Fitting a nanobody to a SUF system FeS assembly protein

An aspartate, set beside a tyrosine on a strand, marks this site on the target, an FeS assembly SUF system protein from Bacteroidota. Nearby helices and loops mix further acidic side chains with hydrophobic ones.

Target sequence: MTTQNTFLQVEEDIIKMLKTVYDPEIPVNIYDLGLIYDVDVQDNGKVLITMTLTAPNCPAADFIFEDVKMRVEAVKAVKECEIKLTFEPEWHRDMMSEEAKLELGFL

Starting nanobody (VHH): QLQLVETGGGLVKPGGSLRLSCVVSGFTVGYYHMAWVRQAPGKELEWVSSISRGGTKTYYEDSVKGRFTISTDNAKNTLYLQMSSLKPEDTAVYYCARGLTANRLAGLDHWGQGTQVTVSS

Structure prediction before any mutation:
């Protein structure tokens, strides 16, 4: 198994877990909502998730971050998940997957 | 309708340079992760390079590090791959792709038709 294939499998498993996390106010998972800006899988088993929120003062932020951390750390190859919050670039509804846009009526 | 259209391929001698362009429509290039993926004749798809949302992080396959540079121009809604020090093994069809994750083939949901790059003396 090559290094590229190993990272690919871990990334796929992380994406599966991110699709199980929701903002309580929005009926679309945070991955399809476009809140995940980057998934950096490191050789030491650390994963850095760079993500945003739909608004900078989202009251559910701590709940979402704890859920992300818990779910990503459940992936076998992951020893630790760290979350970096950013608002650059600012989230825009056009960042959603096509499925999310359809679900929320933007298509 | 989403479209990704690659241009800039061609025939080039070893050691030469090419810049590939991917003009996108139907979405904003900076709002998604963008990738270049290549396929040599008779070979599987090989991830080449990715750029994160907003252009803040770039990733490269080991064999192209230091030779290829991925970038975006949001004003032109275009993804680029600047290729230099080209080798015969870089010969492939190069595809532009969009995804929700930055790194590799995982999560690529829309693809262009590809542009041929041939490196030959």
């Amino acid at each position: 198994m090559t290094t590229q294939n190993t990272f690919l499998q871990v990334e796929e498993d992380i994406i599966k877990m991110l699709k199980t996390v929701y903002d309580p106010e929005i009926p679309v998972n945070i991955y399809d909502l476009g809140l995940i800006y980057d998934v950096d899988v490191q050789d030491n088993g650390k994963v850095l998730i760079t993500m945003t929120l739909t608004a900078p003062n989202c009251p559910a932020a701590d709940f979402i971050f704890e859920d992300v951390k818990m779910r990503v750390e459940a992936v076998k190859a992951v020893k630790e998940c760290e979350i970096k919050l950013t608002f650059e670039p600012e989230w825009h509804r056009d960042m959603m997957s096509e499925e999310a846009k359809l679900e929320l009526g933007f298509l | 309708q989403l479209q990704l259209v690659e241009t800039g391929g061609g025939l080039v001698k070893p050691g030469g340079s090419l810049r590939l362009s991917c003009v996108v429509s139907g979405f904003t290039v900076g709002y998604y992760h963008m990738a270049w993926v290549r396929q040599a004749p008779g070979k599987e798809l090989e991830w080449v390079s990715s750029i994160s949302r907003g252009g803040t992080k770039t990733y490269y396959e080991d064999s192209v590090k230091g030779r290829f540079t991925i970038s975006t121009d949001n004003a032109k809604n275009t993804l680029y791959l600047q290729m230099s020090s080209l080798k015969p093994e870089d010969t492939a069809v190069y595809y532009c792709a969009r995804g929700l994750t930055a790194n590799r083939l995982a999560g690529l949901d829309h693809w262009g038709q590809g542009t041929q790059v041939t490196v030959s003396s």

All structures and outcomes here are computed, and none has been checked by experiment. Numbering runs sequentially along each chain and follows no antibody scheme.

At the start, the binder's CDR2 meets that aspartate, target D38. CDR1 lies against target H92, D94 and M95, while CDR3 reaches from target E11 to E98. Both chains have a Y31. Swaps are always in the binder, and each trial is compared with the running best, initially the starting design. Swaps carry forward only where stated.

1. Problem: What do Y31->T, K57->Y and T101->I do together? Solution: Predicted binding is weaker. In CDR3, I101 settles against target I15, Y31, I36 and V39. However, binder T31 loses the tyrosine's packing on target H92, D94 and M95, and Y57 gives up the salt bridge to target D38. These losses may outweigh the new hydrophobic contact.

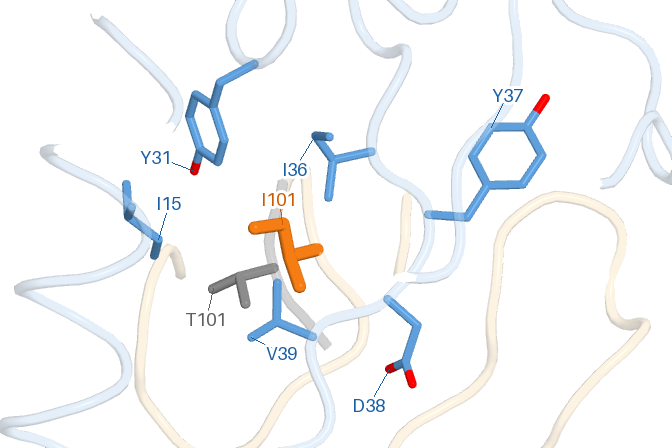
T101->I near target I15, Y31, I36 and V39, with the old side chain gray, the new one orange and target residues blue. Here and below, any dashes link polar atoms that lie close in one sampled model; the discussion ignores those that don't recur across predictions.

2. Problem: How do S52->N in CDR2 and R98->Y in CDR3 fare? Solution: The pair is predicted to be neutral. N52, like serine, only grazes target Y37 and D38. Y98 loses the salt bridge to target E98, which suggests that this bridge is dispensable here.

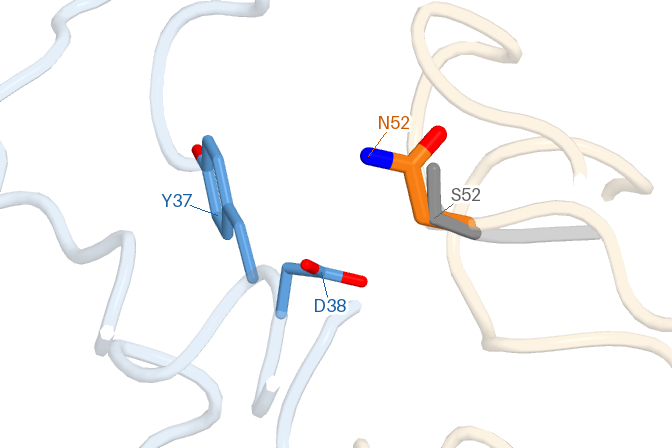
S52->N beside target Y37 and D38.

3. Problem: What follows from Y32->G, R53->Q and L105->I? Solution: Predicted affinity is about unchanged. G32 loses the tyrosine's hydrogen bonds to target K101 and the backbone of D94 and M96. Q53 stays on target Y37 and reaches P89, but drops the bond to the M95 backbone. I105 gains packing on target L8. Either the lost contacts matter little or the new ones compensate.

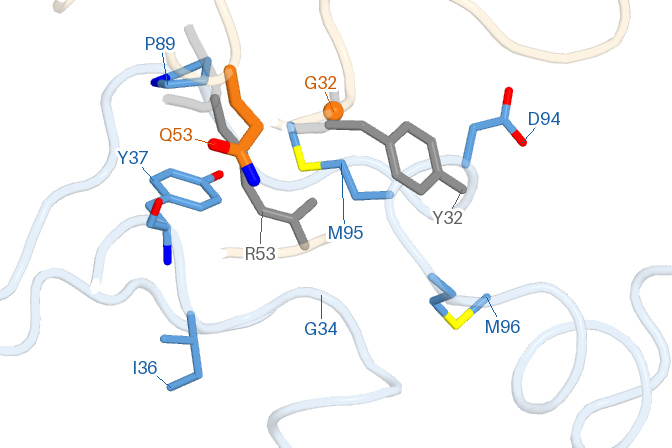
R53->Q and Y32->G near target Y37, P89, D94 and M95.

4. Problem: What does T101->V do alone? Solution: Predicted affinity increases, and this becomes the running best. Threonine only brushes target I15, Y31 and V39, whereas valine packs against the latter two. Replacing a hydroxyl with a methyl at nearly constant size probably suits this hydrophobic patch.

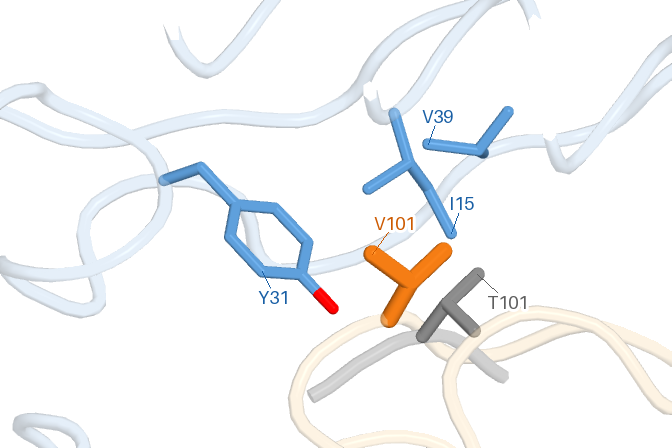
T101->V beside target I15, Y31 and V39.

5. Problem: What happens with Y31->F, R53->F and R104->F, one in each CDR? Solution: There is a large predicted loss, and the binder cannot be placed reliably. The swaps remove binder Y31's hydroxyl, the arginine that bonds to the backbone of target I36 and M95, and the arginine that pairs with target E11. Losing positive charge against an acidic surface is a plausible cause, but no swap is isolated.

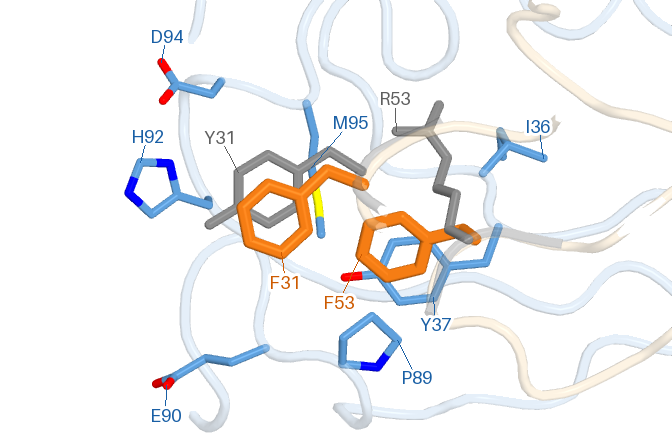
R53->F and Y31->F, laid onto the earlier design's pose, near target I36, Y37, H92 and M95.

6. Problem: How does CDR3 respond to L100->Y and G107->D? Solution: Predicted binding holds about level. Y100 keeps leucine's contact with target S97 but loses its packing on target Y31, to which D107 now hydrogen-bonds. Elsewhere, binder Y32 loosens from target M95 and M96, so gains and losses may cancel.

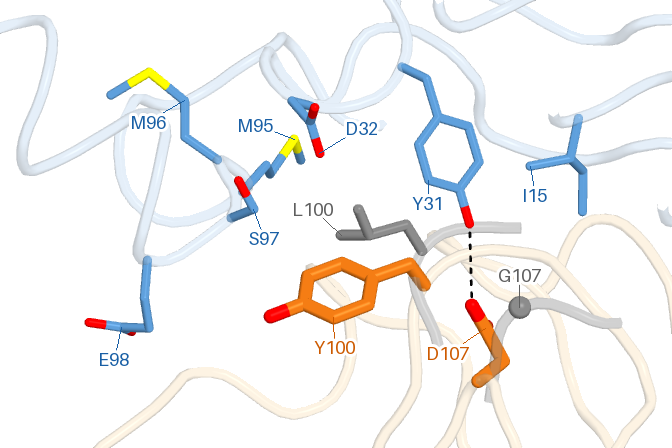
L100->Y and G107->D near target I15, Y31 and S97.

7. Problem: What comes of K57->H, A102->H and G107->Y? Solution: The set is predicted to be deleterious. H57 rests on target T50, replacing the salt bridge to D38. Position 102 moves from target D38 to I15, and Y107 meets target E12. The new packing perhaps fails to repay the lost charge pair.

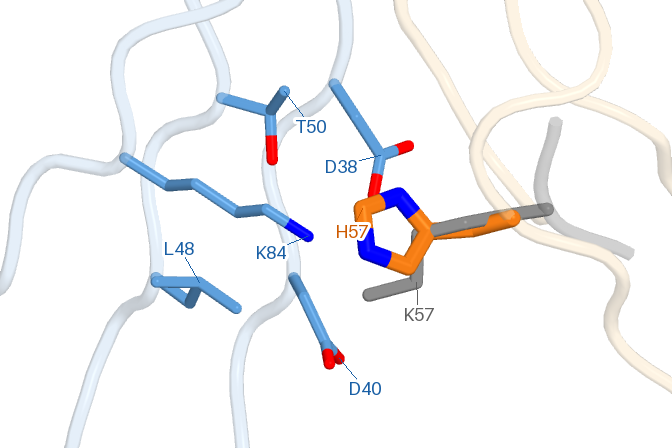
K57->H near target D38, D40 and T50.

8. Problem: What is the effect of Y31->L, L105->P and A106->H? Solution: Predicted affinity decreases sharply, with no dependable model of the complex. In the running best, binder Y31 lies on target H92, D94 and M95, L105 skims target L8, and A106 fits against target E11 and E12. Losing the ring, constraining CDR3 with proline or crowding position 106 could each contribute.

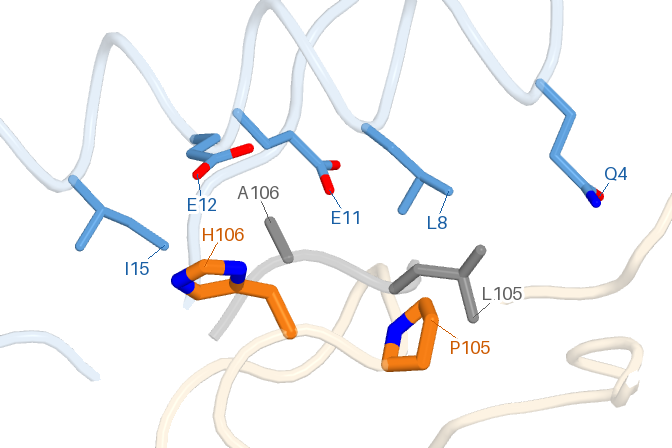
A106->H and L105->P near target L8, E11 and E12.

9. Problem: What do Y31->G and Y32->F do in CDR1? Solution: They bring a predicted loss. G31 keeps only a faint contact with target M95. F32 still packs there but lacks the tyrosine's hydrogen bonds. Since trial 3 tolerates removal of the whole side chain at 32, position 31 is the likelier cause.

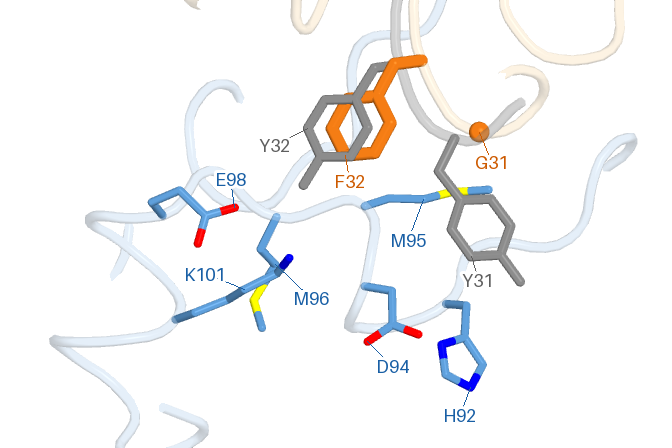
Y32->F and Y31->G near target H92, D94, M95 and K101.

10. Problem: How does T56->I in CDR2 fare alone? Solution: It is predicted to be neutral. Threonine hardly reaches target E88, while isoleucine lies against target Y37, and binder S52 gains packing on target D38. Added contact need not raise predicted affinity.

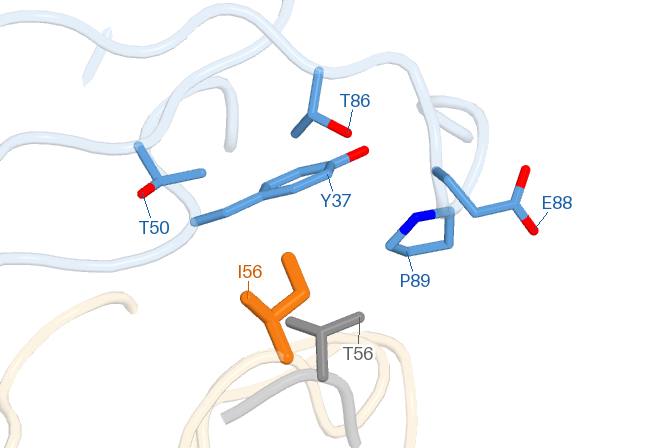
T56->I near target Y37, T50 and E88.

11. Problem: What does G30->N do in CDR1? Solution: Predicted binding is essentially the same. Neither residue makes lasting contact with the target, which probably explains the indifference.

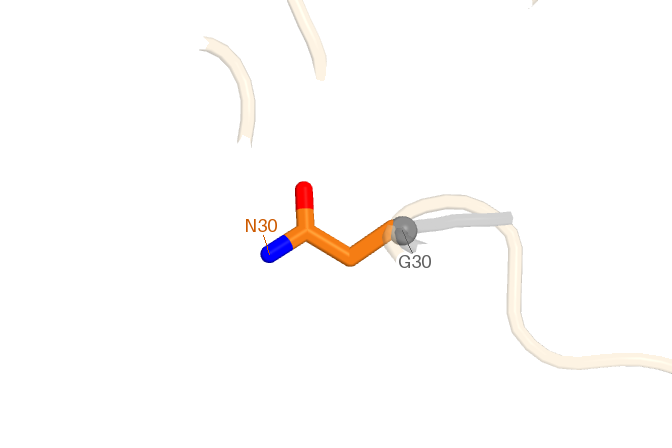
G30->N, with no target residue close enough to draw.

12. Problem: What follows from Y32->E and G107->M? Solution: Predicted binding is much weaker, and no reliable arrangement emerges. Glutamate puts negative charge where tyrosine bonds to the backbone of acidic target D94. Methionine adds bulk where glycine skirts target I15 and Y31. Repulsion or crowding is possible, but there are no new contacts to decide between them.

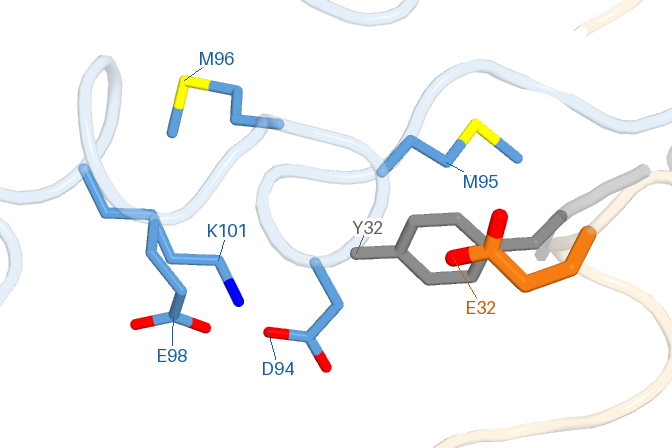
Y32->E near target D94, M96, E98 and K101.

13. Problem: What happens with Y59->R, L100->F and A102->V? Solution: The result is a large predicted gain and a new running best. In CDR2, Y59's hydrogen bond to target D38 gives way to R59's salt bridges with target D38 and D40, plus a bond to the V39 backbone. F100 keeps leucine's contacts with target Y31 and S97 and adds D32 and M96. V102 packs against target I15, where alanine meets D38. The binder also shifts, and its Y32 lets go of target M95 and K101. Better charge matching and broader packing probably help, though credit belongs to the set.

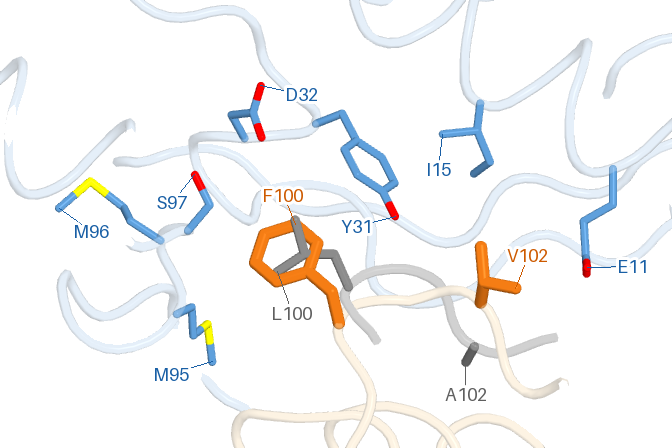
L100->F and A102->V near target I15, Y31, D32, M96 and S97.

14. Problem: What do T56->I and V102->E do together? Solution: They are predicted to be beneficial, and both join the running best. I56 extends threonine's packing on target T50 to Y37 and D38. E102 stays against target I15, and neighboring binder N103 gains a hydrogen bond to target E11. Because T56->I is neutral in trial 10, the gain may come from E102, from isoleucine fitting the shifted interface, or both.

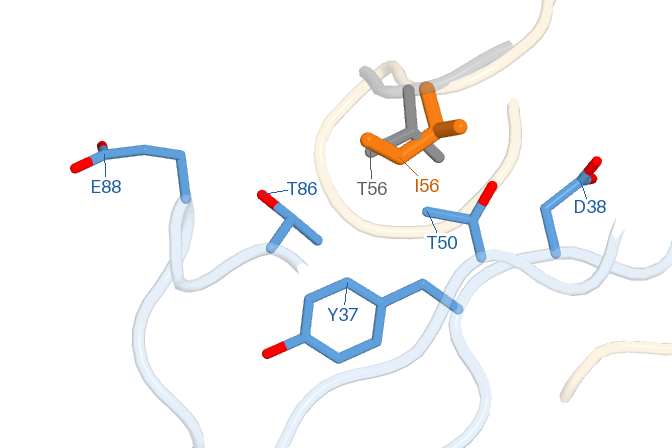
T56->I beside target Y37, D38 and T50.

15. Problem: How do Y31->T and S52->Q fare? Solution: Predicted affinity decreases greatly, leaving the binder's placement uncertain. Threonine probably cannot cover target H92, D94 and M95 as the ring does, and glutamine may be too long where serine sits against target D38. The two effects cannot be separated.

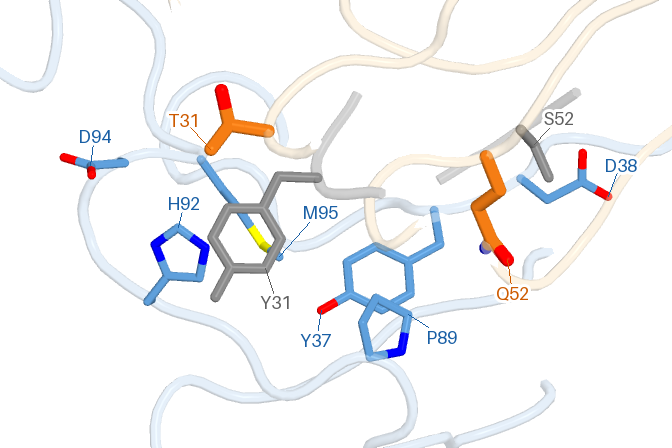
Y31->T and S52->Q near target D38, H92, D94 and M95.

16. Problem: What does E102->N do alone? Solution: Predicted binding stays much the same. Asparagine exchanges packing on target I15 for packing on V39 and hydrogen bonds to E11 and the V39 backbone, while binder N103 loses a bond to target E11. Negative charge at 102 therefore seems unnecessary.

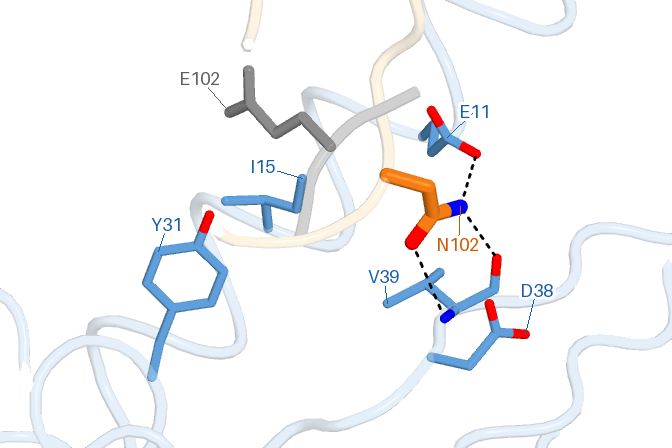
E102->N near target E11, I15 and V39.

17. Problem: What comes of K57->R and V101->A? Solution: The pair is predicted to be deleterious. Lysine by now pairs with target D40. R57 reaches both D38 and D40, but binder R59 loses its own bridge to D40. A101 gives up valine's packing on target Y31 and I36. The arginines may compete, and alanine probably underfills the hydrophobic patch.

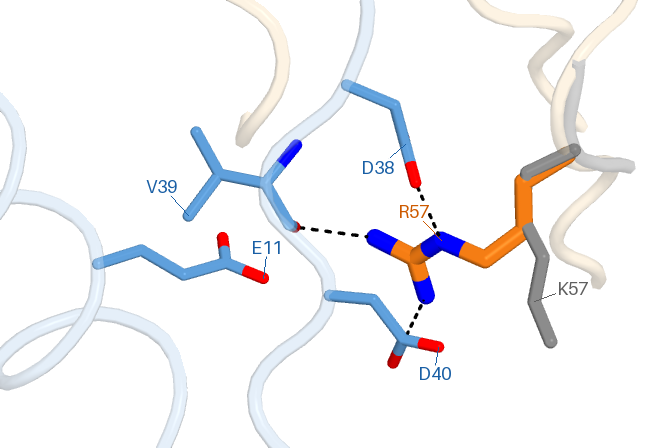
K57->R near target D38, V39 and D40.

18. Problem: What is the effect of Y32->Q and R59->Y? Solution: A large predicted loss follows. Q32 preserves the bond to the target D94 backbone. Y59 hydrogen-bonds to target D38 but forfeits the salt bridges to D38 and D40 and the bond to the V39 backbone. CDR3 also loses contacts with target I15 and E11. This points to position 59, although it is not tested alone.

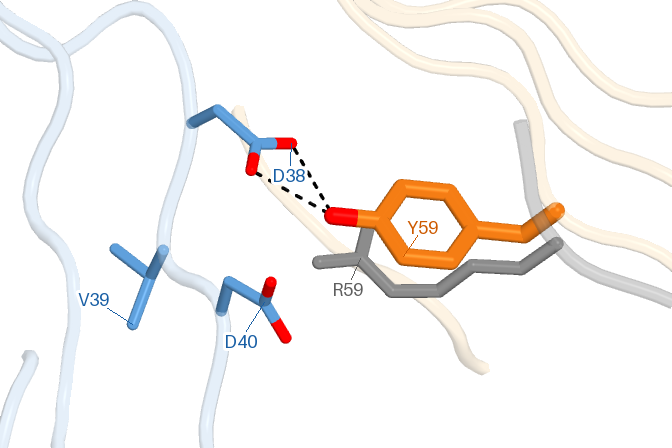
R59->Y beside target D38, V39 and D40.

The overall best is the design from trial 14, with predicted binding much stronger than at the start. Its net swaps are T56->I, Y59->R, L100->F, T101->V and A102->E.

Final sequence: QLQLVETGGGLVKPGGSLRLSCVVSGFTVGYYHMAWVRQAPGKELEWVSSISRGGIKTRYEDSVKGRFTISTDNAKNTLYLQMSSLKPEDTAVYYCARGFVENRLAGLDHWGQGTQVTVSS

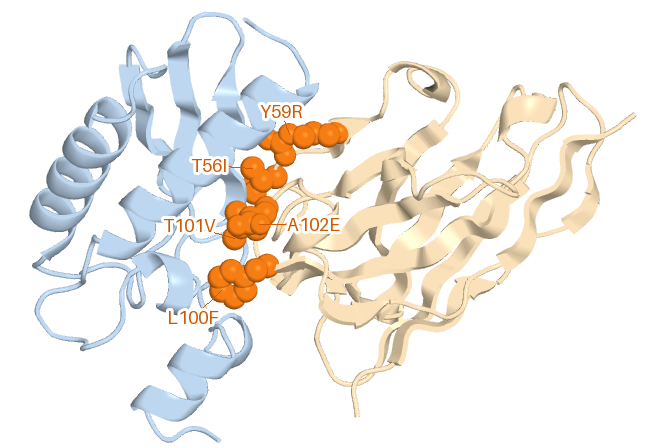
The whole final complex, target pale blue and binder pale orange, with side chains that differ from the start as orange spheres.

For this target, the predictions favor positive charge in CDR2, with binder R59 facing target D38 and D40 and binder K57 alongside. In CDR3 they favor hydrophobic side chains around target Y31: valine at 101, the only swap to give a predicted gain alone, and phenylalanine at 100 as part of a set. In CDR1 they favor keeping binder Y31 against target H92, D94 and M95. Isoleucine fits at binder position 56, position 102 accepts glutamate or asparagine, and binder N103 and R104 supply polar partners for target E11 and E12.

The predictions disfavor designs that replace binder Y31 or K57, remove the charge at 59, or shrink 101 to alanine. They also caution against glutamate at 32, glutamine at 52, proline at 105, and phenylalanine in place of the arginines at 53 and 104. Each of these warnings rests on combined swaps, so the cost of any one remains an inference.